Edits to a minibinder against ribosomal protein uL22

The target is large ribosomal subunit protein uL22 from an Acidobacteriota bacterium: MSGRATARYVRTSPQKARLVLDLIRGLDVDRAMATLRYTSKGVAKDVEKVLRSAVANAQQQEGAGEPDRLFVRECHADGGPSLKRIRPQPMGRAFRIQKRTAHLTIMVEERPVKPTAAVTAPTEKDTES

The starting design is a minibinder of 81 residues: GEEEEEERELAEILRRLFPIFARLFLEARAESPEEARELMEDFLDFLRENFGGYEDIMREEMREFAEENPEFREYFEEFLQ

Modelled complex:
Amino acid sequence: MSGRATARYVRTSPQKARLVLDLIRGLDVDRAMATLRYTSKGVAKDVEKVLRSAVANAQQQEGAGEPDRLFVRECHADGGPSLKRIRPQPMGRAFRIQKRTAHLTIMVEERPVKPTAAVTAPTEKDTES
Amino acid sequence: GEEEEEERELAEILRRLFPIFARLFLEARAESPEEARELMEDFLDFLRENFGGYEDIMREEMREFAEENPEFREYFEEFLQ
């Protein structure tokens, strides 16, 4: 079970969106949603919307509807067009208007059920203080 | 209580967030110093918007991160004052 969603022309910088996207990458959907509640201002609202859409798309595949097994497999932000690139600079420094847009993509996937063969802790690596 | 659990969760979020920011910042800096500077400003605004009620926790995690990643110490010292 997997789902993908993209929101295009979101009014945020791709860099700010990546902060939030990378924060939730790899988390179970439930944990990702909880994390987004603490950061629910600004770009986090847009990320939450995309995450909800990706989960909904995944649930439509089989109707299984168990988001507990979904996790954020991949997410990224691509740069969109900038509308204003120049702003009056009162201090003489180069200052750019970053009214950029971003395209946000989130993919959720059901976690694998089979365990990976355990990599044993190295016994030759001493843990001395 | 419920407030202690929120603080604990927020500390965990911040502990994940700073390494993520650092990676993104270094990537942006390698491509464009202007983008890196903007990312730093966006990051600090993000912290104030979302963690302003937990400034002590934020400062503590920021200091711990700067100790492990000295190249960020200068950027954060202005905000830690």

The site includes a target helix bearing Q15, K16, R18, L19, D22 and L23, together with a second stretch around T35, Y38 and T39. It offers nonpolar surface bordered by mostly positive charges, and the binder covers it with its first two helices. All structures and binding effects described here are computed, not measured. Each trial edits the template, meaning the best design so far.

Trial 1 makes N50D in binder helix 2, where the asparagine rests against target T39. The edit is predicted to weaken binding. The variant cannot be placed reliably on the target, so the cause is uncertain, although the new charge may be poorly accommodated in this setting.

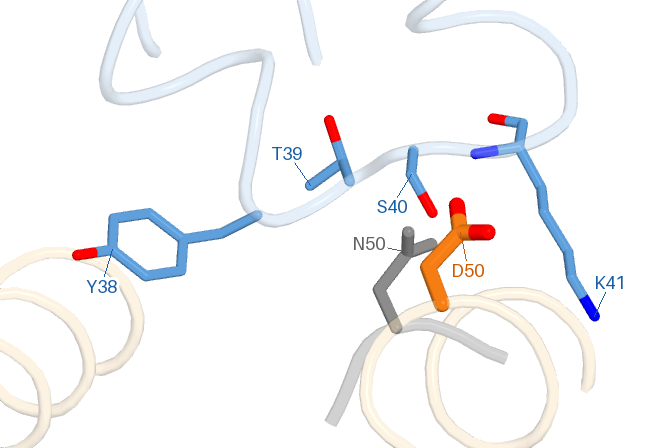
Binder edit N50D is shown near target Y38, T39, S40 and K41, with the old side chain gray, the new one orange and target residues blue. Each close-up shows one of several predicted models, with close polar atoms joined by dashes; only those that persist from model to model count as bonds in the text.

Trial 2 combines E9G, F21W, E38Q and N50S. Binder E9 hydrogen-bonds to target Y38, F21 touches target L19, N50 touches target T39, and E38 has no steady partner. Together the edits are predicted to weaken binding. No dependable model of the complex emerges, and no single edit can be blamed.

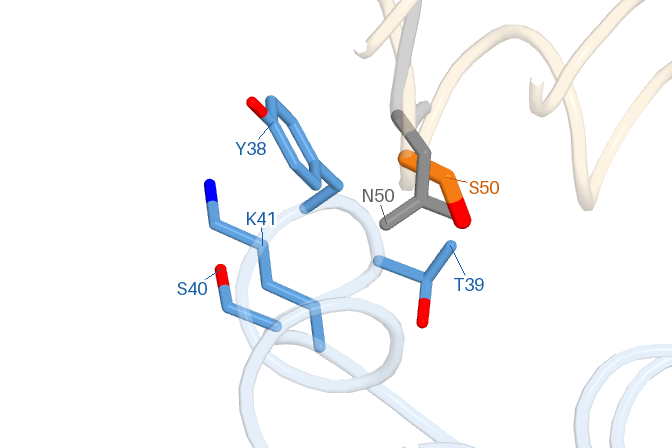
Binder edit N50S is shown with target Y38, T39, S40 and K41.

Trial 3 makes D42T in helix 2, replacing an aspartate that hydrogen-bonds to target S13 and lies against target K16. Predicted binding weakens. The threonine's contacts are unresolved, but losing a negative charge beside the lysine is a plausible cost.

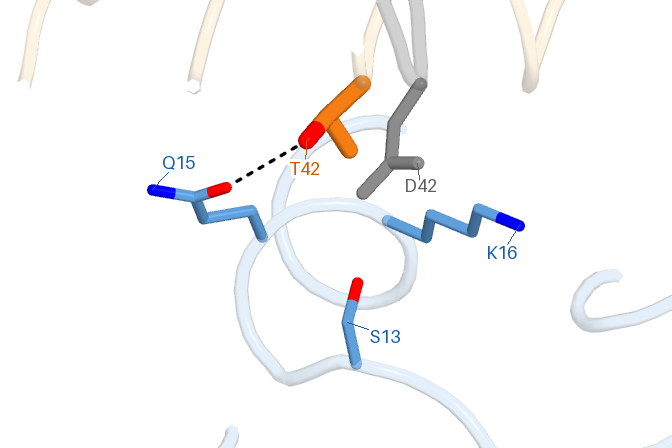
Binder edit D42T is shown with target S13, Q15 and K16.

Trial 4 makes L10V in helix 1, where the leucine leans on target Y38. This is predicted to strengthen binding, and the variant becomes the template. Valine keeps the tyrosine contact, while binder D42 loses its hydrogen bond to target S13. A shorter side chain may let the helices settle differently, though the contacts do not clearly explain the gain.

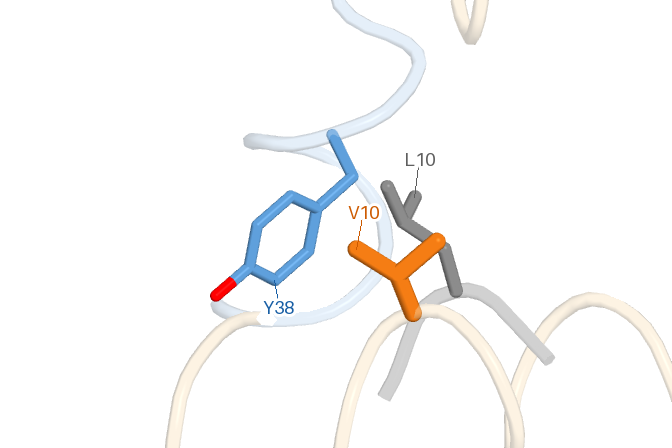
Binder edit L10V is shown beside target Y38.

Trial 5 brings together E6L, R16M, F21I and E34A. Binder E6 touches target Y38, R16 hydrogen-bonds to the backbone of target L23, F21 meets target L19, and E34 makes no lasting contact. The set is predicted to weaken binding greatly, and its placement is unreliable. Methionine cannot supply the arginine's side-chain hydrogen bond, which may be part of the reason.

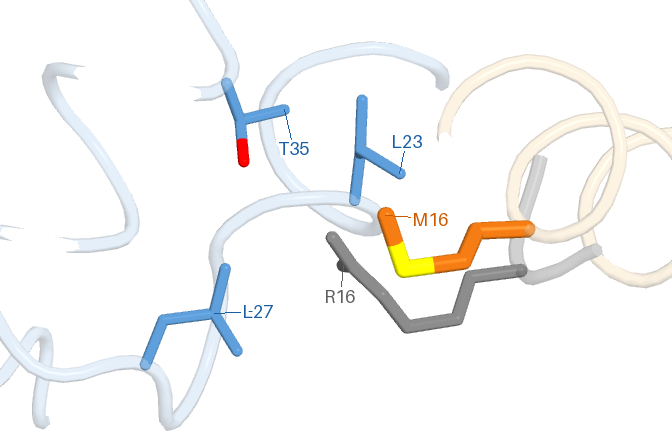
Binder edit R16M is shown with target L23, L27 and T35.

Trial 6 makes L17F, E34A, F46G and N50Y. Binder L17 sits against target L19 and L23, F46 covers target V20 and T39, and E34 remains unengaged. In this template, binder N50 hydrogen-bonds to the backbone of target S40 and K41. Predicted binding is much weaker, with no trustworthy bound arrangement. Larger rings at 17 and 50 could crowd the interface, and glycine could loosen helix 2, but these effects cannot be separated.

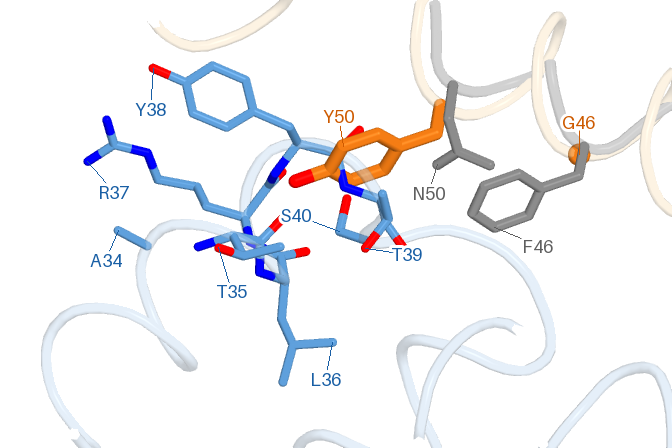
Binder edits N50Y and F46G are laid onto the template's pose beside target residues A34 through S40.

Trial 7 repeats N50D, now alongside V10. The asparagine here touches target T39 and K41 and bonds to the backbone of target S40 and K41. The edit is predicted to weaken binding sharply, and the aspartate's position is undetermined. An asparagine side chain can donate hydrogen bonds whereas a charged aspartate only accepts them, which may matter in this template's geometry.

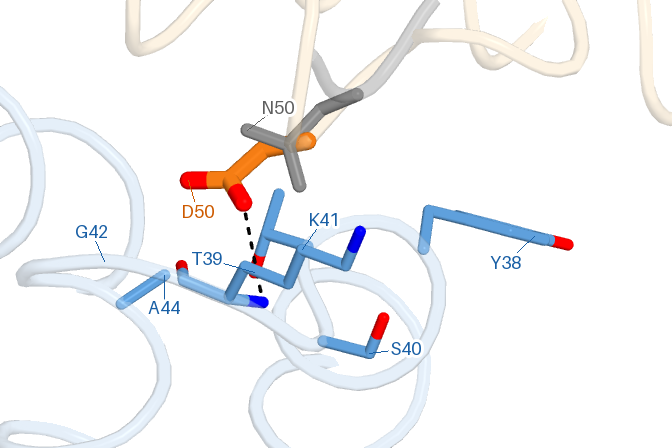
Binder edit N50D is shown with target Y38 through G42 and A44.

Trial 8 combines L17G, E31R, D42E and F51E. Binder L17 contacts target L19 and L23, D42 contacts target K16, and loop residue F51 contacts target T39, while E31 has no regular partner. The combination is predicted to weaken binding severely. Its contacts cannot be assigned, but removing two nonpolar side chains from the interface is a likely contributor.

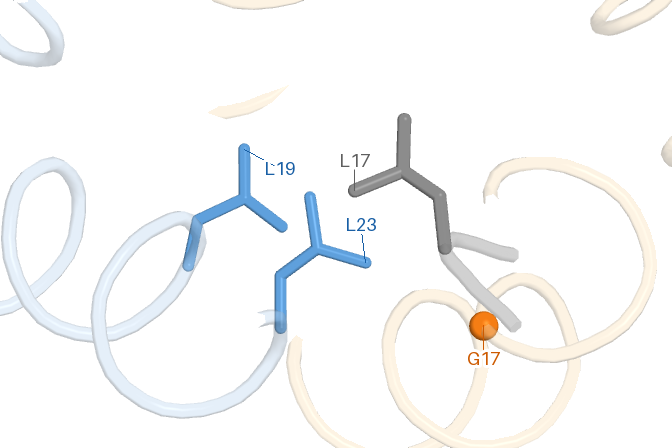
Binder edit L17G is overlaid on the template's pose near target L19 and L23.

Trial 9 makes E9D, R16K, A28S and D42E. Binder E9 forms a salt bridge with target R31 and a hydrogen bond with target Y38. Binder R16 bonds to the target L23 backbone, A28 grazes target Q15, and D42 meets target K16. Predicted binding weakens greatly, and the binder finds no clear position. Every edit preserves charge, so side-chain reach and shape probably matter at one or more of these positions.

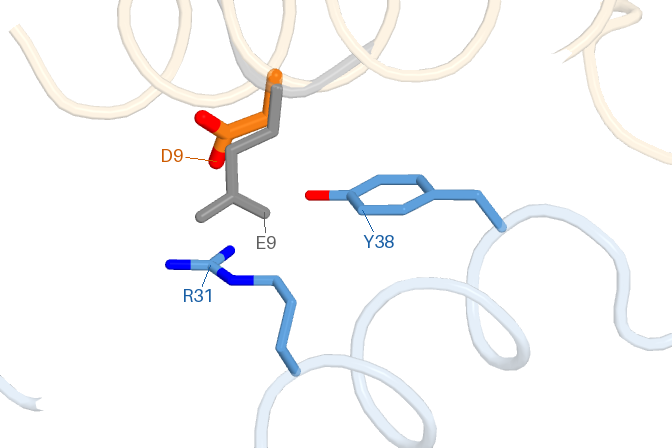
Binder edit E9D is overlaid on the template's pose near target R31 and Y38.

Trial 10 makes G52P in the loop after helix 2, where the glycine has no steady target contact. The edit is predicted to weaken binding. Proline gains no steady contact either, so contacts do not explain the result. Its rigid backbone may disturb the neighboring end of helix 2.

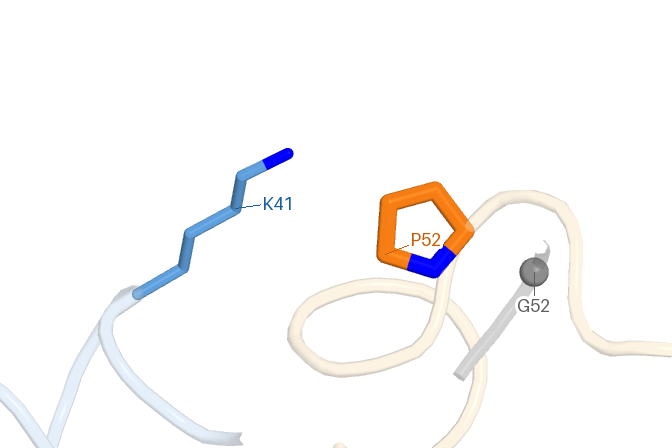
Binder edit G52P is shown with target K41.

Trial 11 makes L24R in helix 1, replacing a leucine that lies against target R18 and L19. It is predicted to strengthen binding and is carried forward. The arginine still touches R18 and forms a salt bridge with target D22, which apparently outweighs the nearby positive charges of target R18 and R25. Elsewhere, binder L39 gains contact with target L19 as binder I20 loses it, and binder D42 recovers its bond to target S13.

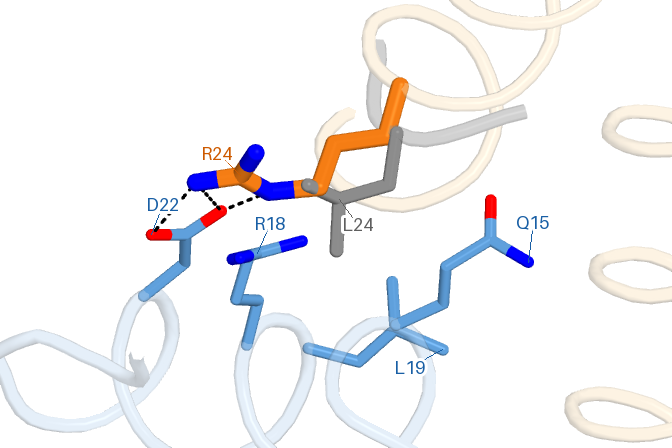
Binder edit L24R is shown with target Q15, R18, L19 and D22.

Trial 12 combines E9A, L39Q, F46V and N50D. Binder E9 pairs with target R31 and touches target Y38, while L39 meets target Q15 and L19. Binder F46 covers target V20, T39 and V43, and N50 bonds to the target S40 and K41 backbone. The set is predicted to strengthen binding, and all four edits enter the template.

Binder A9 retains target Y38, Q39 retains target Q15, and V46 now touches target K16, which also gains a salt bridge from binder E49. Binder D50 lies against target T39 and G42, shares a backbone-to-backbone hydrogen bond with target S40, and bonds to the backbone of target V43 and A44. Those two residues begin a helix, where exposed backbone NH groups suit a carboxylate. Since N50D alone was twice predicted to weaken binding, its value probably depends on its surroundings. The smaller V46 may give it room, but no variant isolates this.

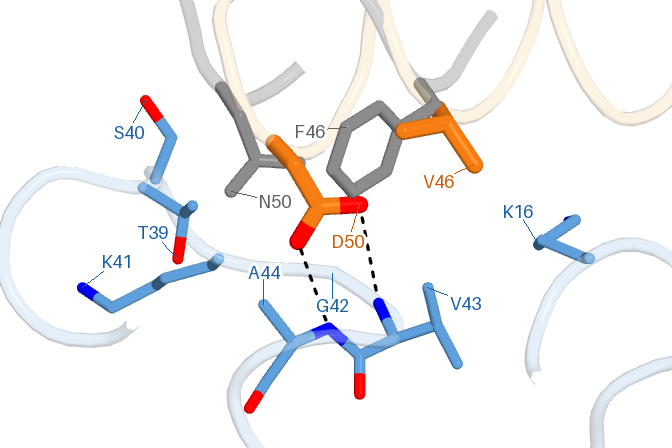
Binder edits N50D and F46V are shown with target K16 and T39 through A44.

Trial 13 makes R29L in helix 1 and E55R, M58I and E67R in helix 3. None of the old residues contacts the target steadily. Predicted binding strengthens, and this variant becomes the template. The new residues also lack steady contacts, although binder E49 gains a backbone hydrogen bond to target S40. An indirect effect on the binder's fold is possible, with no one edit identifiable as its source.

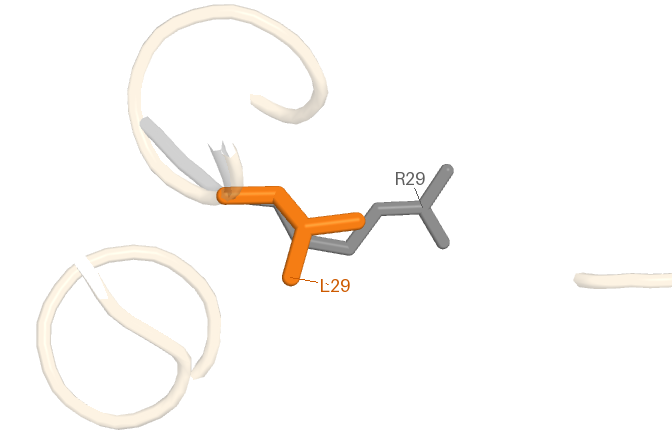
Binder edit R29L is shown, with no target residue near enough to draw.

Trial 14 makes F21L, D42L, D45H and D50E. Binder F21 only brushes target L19, D42 engages target S13 and K16, D45 forms a salt bridge with K16, and D50 bonds to the target S40, V43 and A44 backbone. The edits are predicted to weaken binding greatly, leaving no reliable complex. Losing two acids around the lysine and lengthening the one at 50 could both contribute.

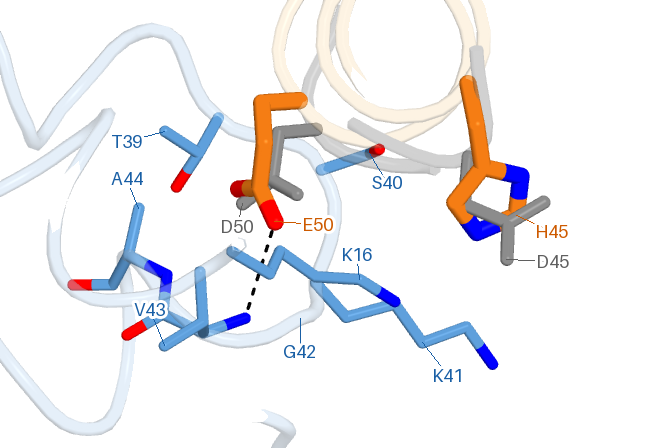
Binder edits D50E and D45H are shown with target K16 and T39 through A44.

Trial 15 makes L17A in helix 1, where the leucine spans target L19 and L23. Predicted binding becomes far weaker. Alanine scarcely reaches L23, binder R16 loses its packing against that residue, and binder I20 and R24 lose theirs against L19. The leucine therefore appears to seat this whole stretch of helix on the nonpolar patch.

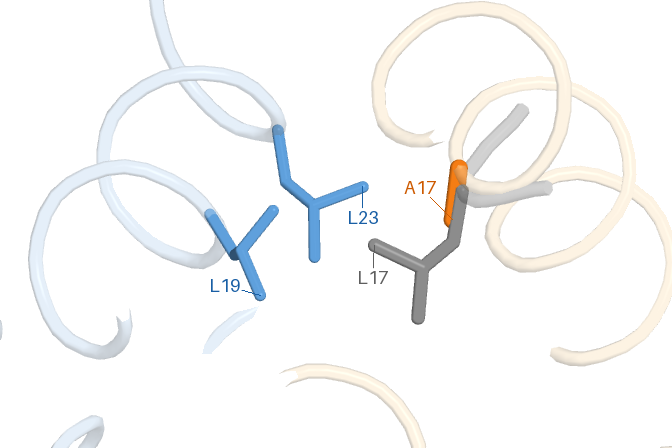
Binder edit L17A is shown with target L19 and L23.

Trial 16 makes E6R early in helix 1, where the glutamate rests on target Y38. Predicted binding is essentially unchanged, and the template keeps E6. Arginine touches the same tyrosine, suggesting that this contact depends little on the sign of the charge.

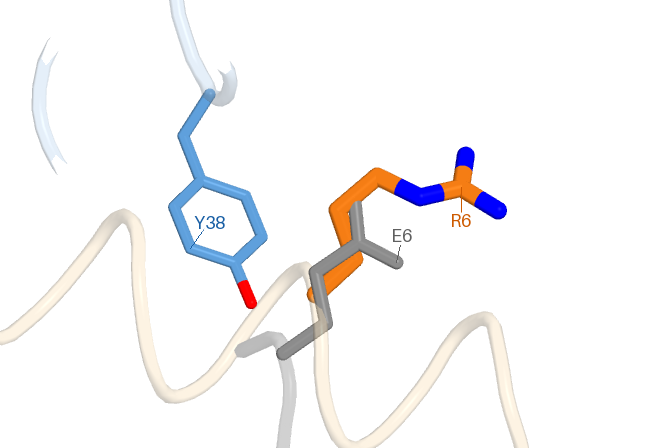
Binder edit E6R is shown beside target Y38.

The best design comes from trial 13 and is predicted to bind far more strongly than the start. It carries E9A, L10V, L24R, R29L, L39Q, F46V, N50D, E55R, M58I and E67R: GEEEEEERAVAEILRRLFPIFARRFLEALAESPEEAREQMEDFLDVLREDFGGYRDIIREEMREFARENPEFREYFEEFLQ

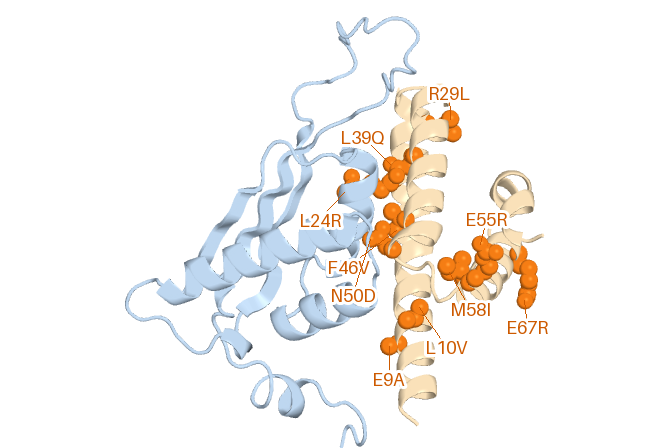
The final complex is shown with the target pale blue, the binder pale orange and the side chains that differ from the start as orange spheres.

The predictions favor a nonpolar face on binder helix 1, with I13, L17 and I20 covering the target patch around L19 and L23, and a compact V10 against target Y38. Arginines suit its edges, with binder R16 reaching the target L23 backbone and R24 pairing with target D22. On helix 2, they favor F43 against target L19 and the acidic D42, D45 and E49 around target K16, while binder E38 pairs with target R100 in the final model. Binder D50 suits the target backbone at V43 and A44, but is favored only in designs that also carry A9, R24, Q39 and V46. The predictions argue against shrinking binder L17, putting threonine at 42 or proline at 52, and introducing D50 on its own.